# Reshaping a minibinder against 3-dehydroquinate dehydratase

The starting minibinder covered an exposed strand edge of bacterial 3-dehydroquinate dehydratase, along with nearby loops and the face of a helix. Its first strand paired with that edge through backbone hydrogen bonds, while side chains from later strands rested against the helix.

Target sequence: MNITIINGPNLNMLGQREKEHYGDFSYKKLVDTVKEHAAYKSVDLDVFQSNHEGEIVSKIQTSESDCFIVNAGAYTHTSIAVRDALAAVSKPFLEVHISNVYARDRFRHSSYLSDIAEGVICGLGIYSYIAAIDYFVHKYSSV

Starting binder sequence: MPKFVIAADFDDEDEADLDEPNAELKTYTDEDGNEVIELVLKKYILTLRFKKDGTMEFDREKK

Folding the sequences together gives this model.
């Protein structure tokens, strides 16, 4: 099973609260954790991050993966382009968020992705991605 | 329309635990063949049960 994780704008800054020389250490920990879990579940995982809407659209179009796990960041709430790319490739995907977007500002309560997603998982931190991987393994690992 | 929506809303202390990779994670298959994820936090145990029909059960138990 091949899964592509799409991480949108600012996800590369995850966990950076102070000035430091190690860059995206907390994002690296996220990537390492999900890749280790995917290997344990025998999943071929591709992790992609971009701040640029067009790069995300192109990655969705060109990916050979069977399904997507999408944390589009702010583009979740604003990007018809990302929505249309996901709709056009007609591959199943889960929308994920690290935080509970429903406990934040009201403009984060609407998603351009959720009505075409198979499911939405938010508020479990890194484990939003872990649960999404296990969902796809369980659903598509029959026979 | 999505088949399920999980939105965890915890107090600030529990949300901080979710930002750290040291929450106790258990995964297993139950007797009915459902994939189960348990997250053991300071105040809660979260259970996600992925059913074969594509639905998912979510439970939050206060410790």
């Amino acid at each position: 099973m091949n899964i592509t994780i799409i991480n949108g704008p600012n996800l590369n800054m995850l966990g950076q609260r102070e000035k430091e020389h190690y860059g995206d250490f907390s994002y690296k920990k996220l990537v390492d954790t999900v890749k280790e879990h995917a290997a344990y579940k025998s999943v071929d995982l591709d992790v992609f991050q971009s701040n640029h809407e067009g790069e995300i659209v192109s990655k969705i179009q060109t990916s050979e993966s069977d399904c997507f796990i999408v944390n589009a960041g702010a583009y979740t709430h604003t990007s018809i382009a990302v929505r249309d790319a996901l709709a056009a490739v007609s591959k199943p995907f889960l929308e994920v968020h690290i935080s509970n977007v429903y406990a934040r500002d009201r403009f984060r309560h609407s998603s351009y992705l959720s009505d075409i997603a198979e499911g939405v998982i938010c508020g479990l931190g890194i484990y939003s991605y872990i649960a999404a991987i296990d969902y796809f393994v369980h659903k598509y690992s029959s026979v | 329309m999505p088949k399920f929506v999980i939105a965890a809303d915890f107090d600030d202390e529990d949300e901080a635990d979710l930002d750290e990779p040291n929450a106790e994670l258990k995964t297993y298959t139950d007797e009915d063949g459902n994939e189960v994820i348990e997250l053991v936090l300071k105040k809660y145990i979260l259970t996600l049960r992925f059913k074969k029909d594509g639905t998912m059960e979510f439970d939050r138990e206060k410790k």

All structures and binding effects described here were computed, and none was measured in an experiment. Each variant was made from the best design so far, the incumbent, and compared with it. Residues belong to the binder unless marked as the target's.

## 1. I6V

The takeaway for I6V was that predicted binding held steady. In the first strand, valine, like isoleucine, touched target I121 and made backbone hydrogen bonds to target V120 and C122. Both are β-branched residues suited to strands, and the extra carbon seemed dispensable. The incumbent kept I6.

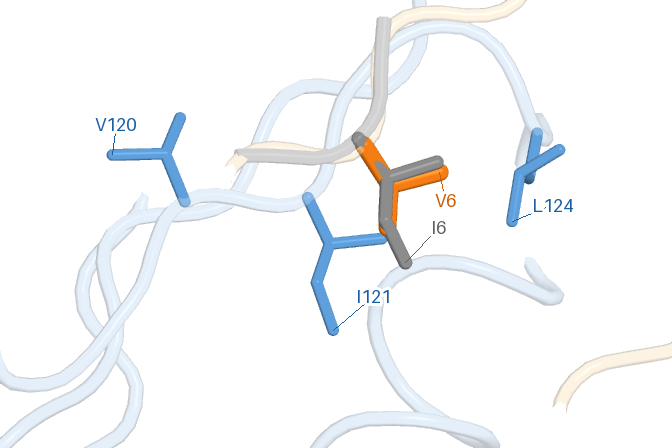
I6V beside target V120, I121 and L124, with the old side chain gray, the new one orange and target residues blue. Here and below, any dashes link polar atoms that lie close in one sampled model; the text counts only contacts that most of the models share.

## 2. F4L

In terms of predicted binding, F4L made the binder inferior to the incumbent. F4, in the first strand, had nestled against target L94, G119, I121 and Y135. The leucine variant could not be placed reliably, but the smaller side chain may have filled this hydrophobic patch less well. F4 stayed.

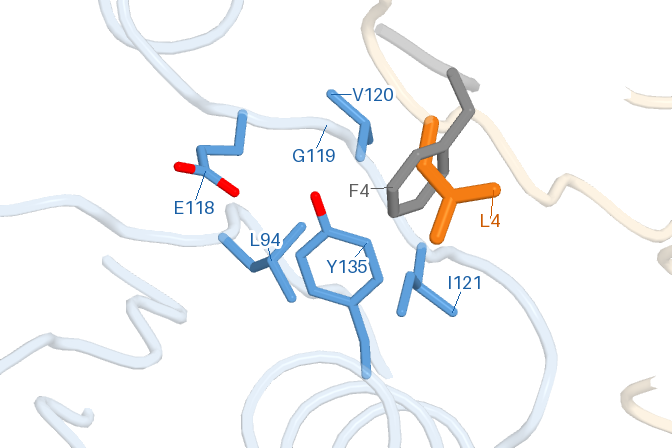
F4L among target L94, G119, I121 and Y135.

## 3. P2R

P2R, when placed in the incumbent, shifted modelled binding unfavorably and was dropped. In the N-terminal loop, proline had lain against target S114 and G119. Its compact, rigid ring perhaps suited that spot better than a long, charged chain, though no dependable arrangement emerged for the arginine variant.

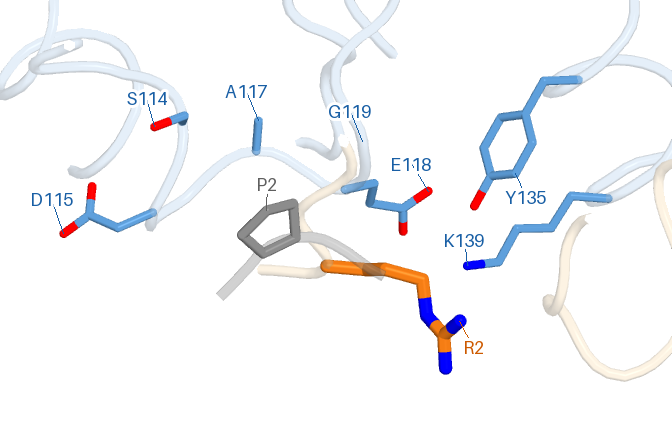
P2R laid onto the earlier design's pose, near target S114, D115, E118 and G119.

## 4. N22D+K51Q

For N22D+K51Q, the computed result was essentially unchanged binding. Loop residue N22 had grazed target Y127, and fourth-strand K51 had grazed target H138. Neither replacement held a lasting contact, suggesting that these polar side chains contributed little. Neither was kept.

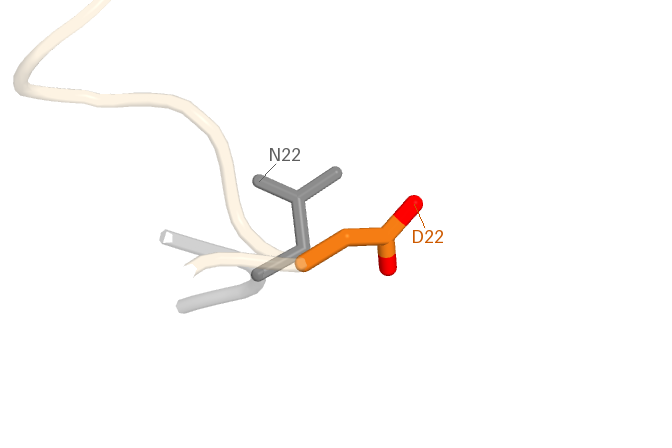
N22D, with no target residue close enough to be drawn.

## 5. T27R+N34H

As a binder, T27R+N34H was predicted to be on par with the incumbent, which remained. Second-strand T27 had brushed target K41 and D134, and arginine brought a positive charge near that lysine without evident cost. Position 34, in the third strand, made no consistent contact before or after.

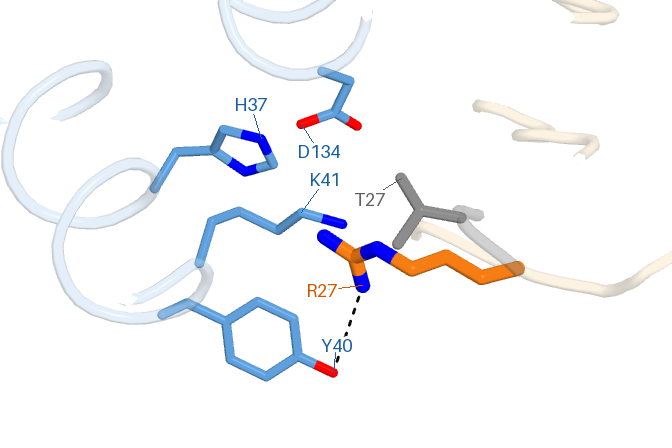
T27R near target H37, Y40, K41 and D134.

## 6. L18W

Introducing L18W left expected binding about where it was. In the binder's helix, leucine had leaned on target L124, whereas tryptophan reached target L14, I98 and G125. One hydrophobic contact surface apparently replaced another, and L18 was retained.

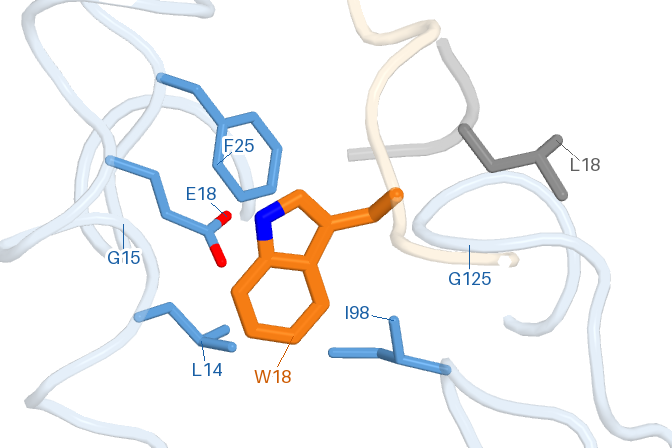
L18W with the old binder laid onto the new pose, near target L14, F25, I98 and G125.

## 7. L25F+K52T

The upshot of L25F+K52T was little change in predicted binding. Second-strand L25 had only skimmed target I130, while phenylalanine settled against target H37 and I130. Loop position 52 had no stable contact either way. The added contact brought no clear benefit, and the incumbent stood.

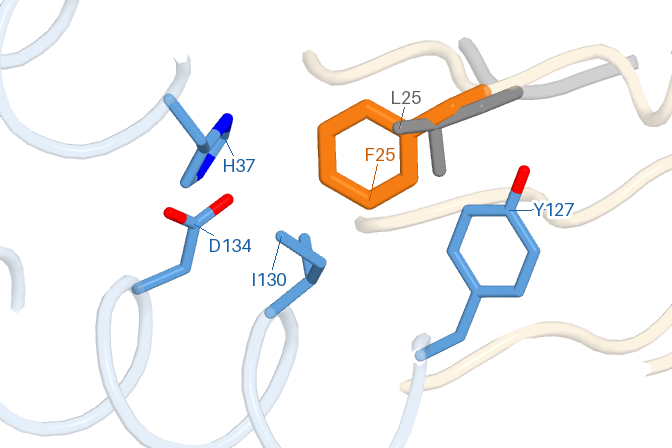
L25F beside target H37, Y127, I130 and D134.

## 8. M1G+I37M

In modelled binding, M1G+I37M was superior to the incumbent, and both substitutions were carried forward. G1 preserved the terminal backbone hydrogen bond to target D115. In the third strand, I37 had met target D134, whereas methionine reached target I130 and A131. M56 also gained contact with target Y135. A flexible nonpolar chain plausibly suited this helix face, but neither substitution was tested alone.

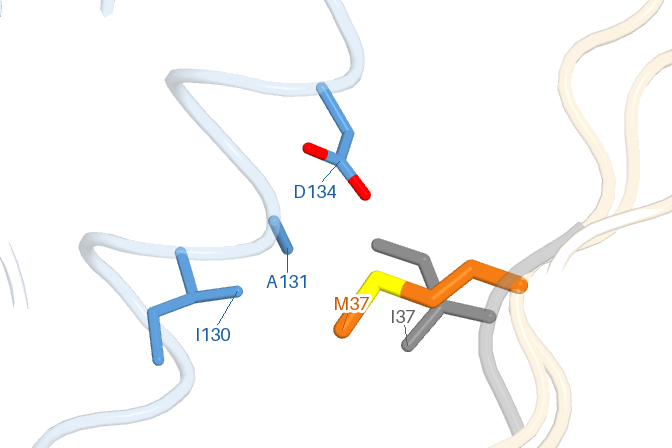
I37M beside target I130, A131 and D134.

## 9. D19N

D19N, added to the incumbent, shifted predicted binding favorably and was adopted. Aspartate at this helix position had made no lasting contact. Asparagine rested against target F25 and hydrogen-bonded to the backbone of target I126, while M56 gained contact with target I121. A neutral amide is probably easier than a carboxylate to shelter beside nonpolar groups, and it can also donate hydrogen bonds.

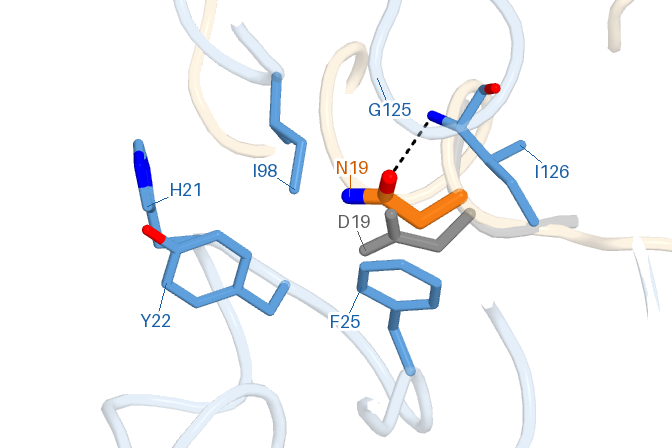
D19N near target Y22, F25, G125 and I126.

## 10. D9P

The takeaway for D9P was that computed binding deteriorated, so it was discarded. D9, in the loop after the first strand, had lightly touched target N100 and A103, and proline held neither. Although A8 and M37 gained contacts, hydrogen bonds from N19 to target I126 and from E20 to target Y127 disappeared, as did L48's contact with target L124. Proline's restricted backbone may have displaced neighboring segments.

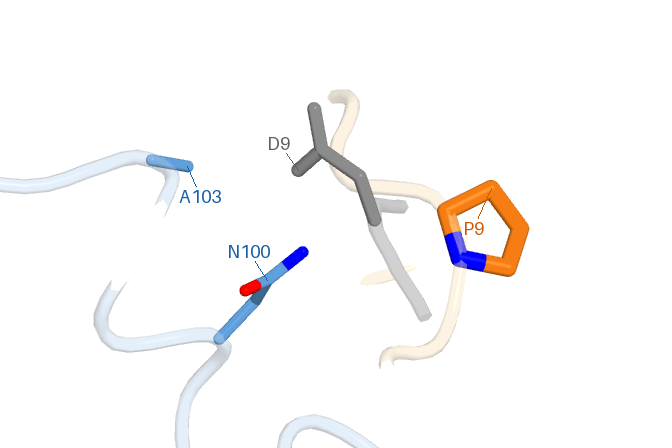
D9P beside target N100 and A103.

## 11. E35P

In terms of predicted binding, E35P made the binder superior, and it joined the incumbent. Both residues at this third-strand position lay against target H138, and M37 picked up contact with target I130. The contacts explain little here, though proline may have steadied a useful backbone shape or removed an unhelpful charge.

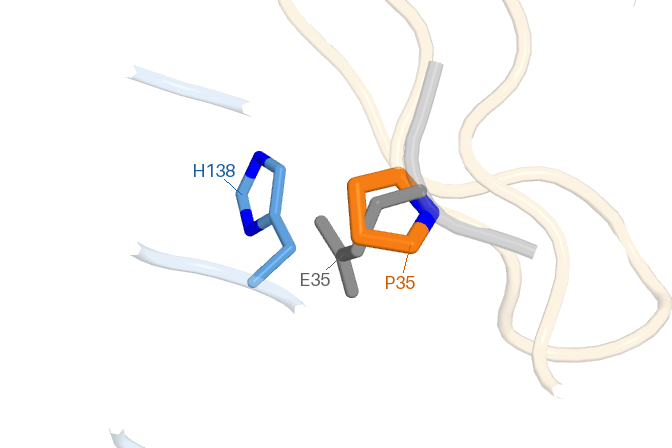
E35P beside target H138.

## 12. K3E+L18K

K3E+L18K, when placed in the incumbent, weakened modelled binding greatly and was rejected. In the N-terminal loop, E3 kept the backbone hydrogen bond to target E118 and removed a like-charge pairing with target K139. In the helix, K18 lost leucine's contact with target L124 and its backbone bond to target I126. N19 also let go of target F25 and I126, and E20 lost its bond to target Y127. A charge at hydrophobic position 18 was the likelier cause, but it was not isolated.

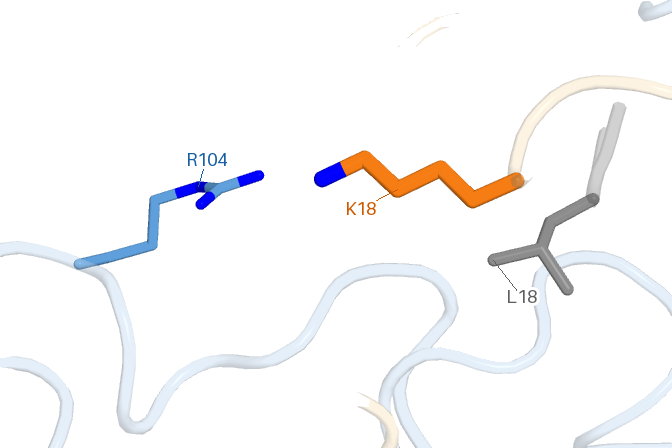
L18K with the old binder laid onto the new pose, near target R104.

## 13. L18V

For L18V, the prediction was that binding held steady, and L18 stayed. Valine still touched target L124, although positions 18 and 19 lost their hydrogen bonds to target I126. A8 gained contact with target G123 and L124, and M37 traded target D134 for Y127. Together with L18W, this suggested that position 18 tolerated hydrophobic side chains of very different sizes.

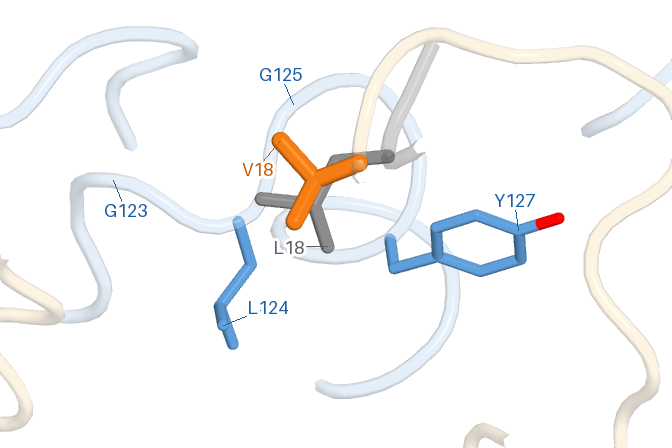
L18V near target G123, L124, G125 and Y127.

## 14. P35E+M56I

In expected binding, P35E+M56I was inferior to the incumbent and was set aside. Glutamate kept proline's contact with target H138. Fifth-strand M56 had spanned target I121 and Y135, but the shorter, branched isoleucine reached only the tyrosine. F50 gained contacts with target A131 and H138, while M37 lost target D134. Reversing the helpful E35P could explain the decline by itself, leaving the effect of M56I uncertain.

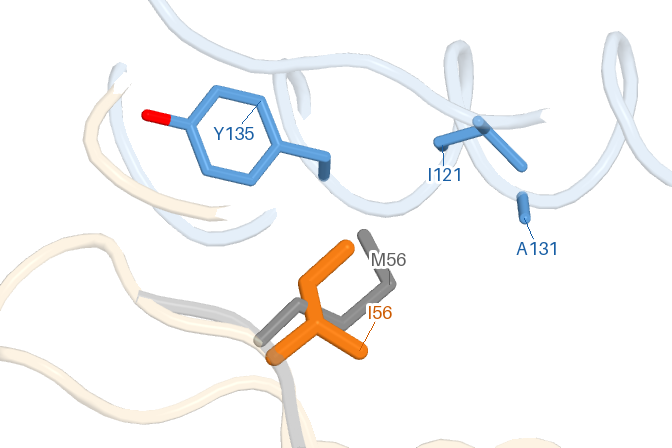
M56I among target I121, A131 and Y135.

## 15. D9N+E20H

Placing D9N+E20H in the incumbent shifted computed binding favorably, and both were kept. Where D9 had only skimmed the surface, asparagine lay against target N100 and hydrogen-bonded to it. In the helix, H20 gave up glutamate's backbone bond to target Y127 and brushed target D24 and K29. F10 gained contact with target L124, and L18 and P21 with target Y127. Amide pairing or reduced negative charge may have helped, but the credit could not be divided.

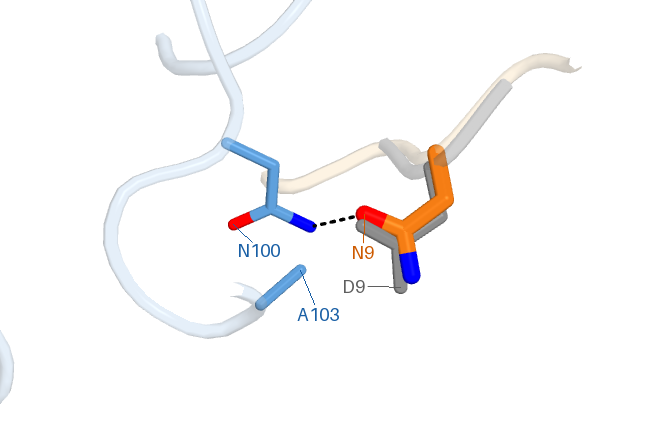
D9N beside target N100 and A103.

## 16. N9D+P35E

The upshot of N9D+P35E was a large deterioration in predicted binding, so the incumbent stood. D9 kept the contact and hydrogen bond with target N100, and E35 still met target H138. N19 lost its bond to target I126, but L18V had lost that without penalty. The contacts therefore did not explain the size of the drop, which may have reflected the restored negative charges or a looser backbone.

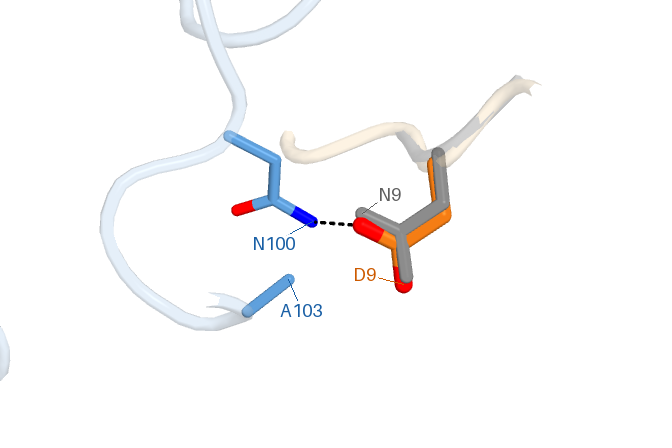
N9D beside target N100 and A103.

## 17. P21G+L25M

In terms of modelled binding, P21G+L25M surpassed the incumbent and replaced it. Loop residue P21 had rested on target K29, T33 and Y127, whereas glycine made a backbone hydrogen bond to that tyrosine. Second-strand L25 had grazed target H37, and methionine grazed both H37 and I130 of the target. H20 gained contact with target F25, while N19 lost its bond to target I126 and M37 left target A131. Glycine's flexibility may have let the loop settle, although L25M could also have contributed.

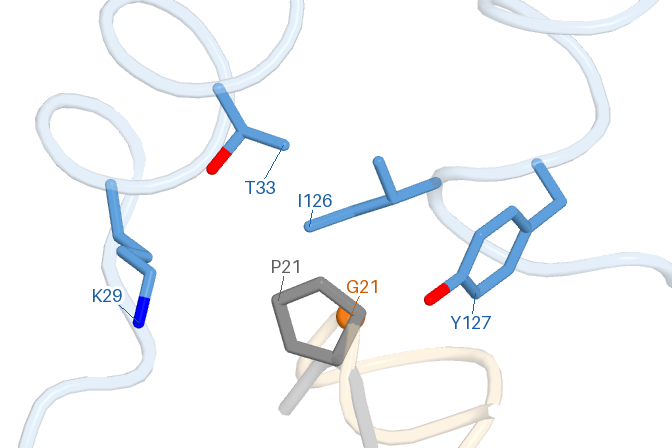
P21G near target K29, T33, I126 and Y127.

## What this target wants from a binder

The best design carried M1G+D9N+D19N+E20H+P21G+L25M+E35P+I37M. It was predicted to bind far better than the starting design, with a confidently modelled interface.

Final binder sequence: GPKFVIAANFDDEDEADLNHGNAEMKTYTDEDGNPVMELVLKKYILTLRFKKDGTMEFDREKK

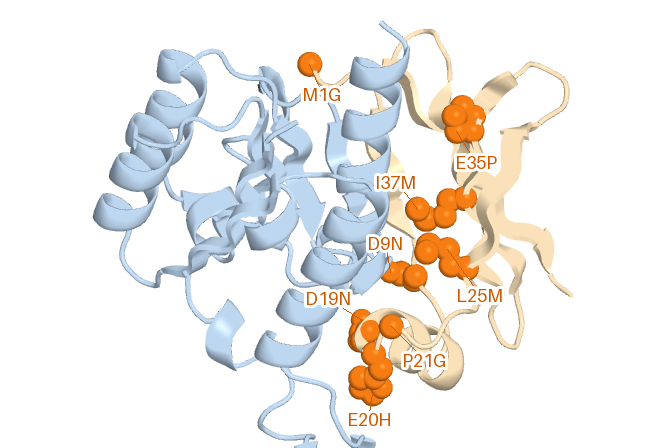
The final complex, with the target pale blue, the binder pale orange and side chains that differ from the start as orange spheres.

The predictions favored a binder whose N-terminal backbone paired with target D115, E118, V120 and C122. Along that stretch they preferred compact proline at position 2 and aromatic phenylalanine at 4, and accepted either isoleucine or valine at 6.

Around the target's loops, they favored a neutral amide at 19 beside target F25 and accepted varied hydrophobic residues at 18, where leucine covered target L124. Asparagine at 9 facing target N100, histidine at 20 against target Y22 and F25, and glycine at 21 beside target Y127 all belonged to favorable pairs, though none was tested alone. On the target's helix, proline at 35 was preferred next to target H138, with nonpolar M37, L39, F50 and M56 covering the face from target Y127 to H138.

The predictions argued against arginine at 2, leucine at 4 and proline at 9. They also disfavored acidic residues at 19 and 35 and, less certainly, aspartate at 9 and lysine at 18. Extra aromatic bulk at 18 or 25 made new contacts but offered no predicted advantage.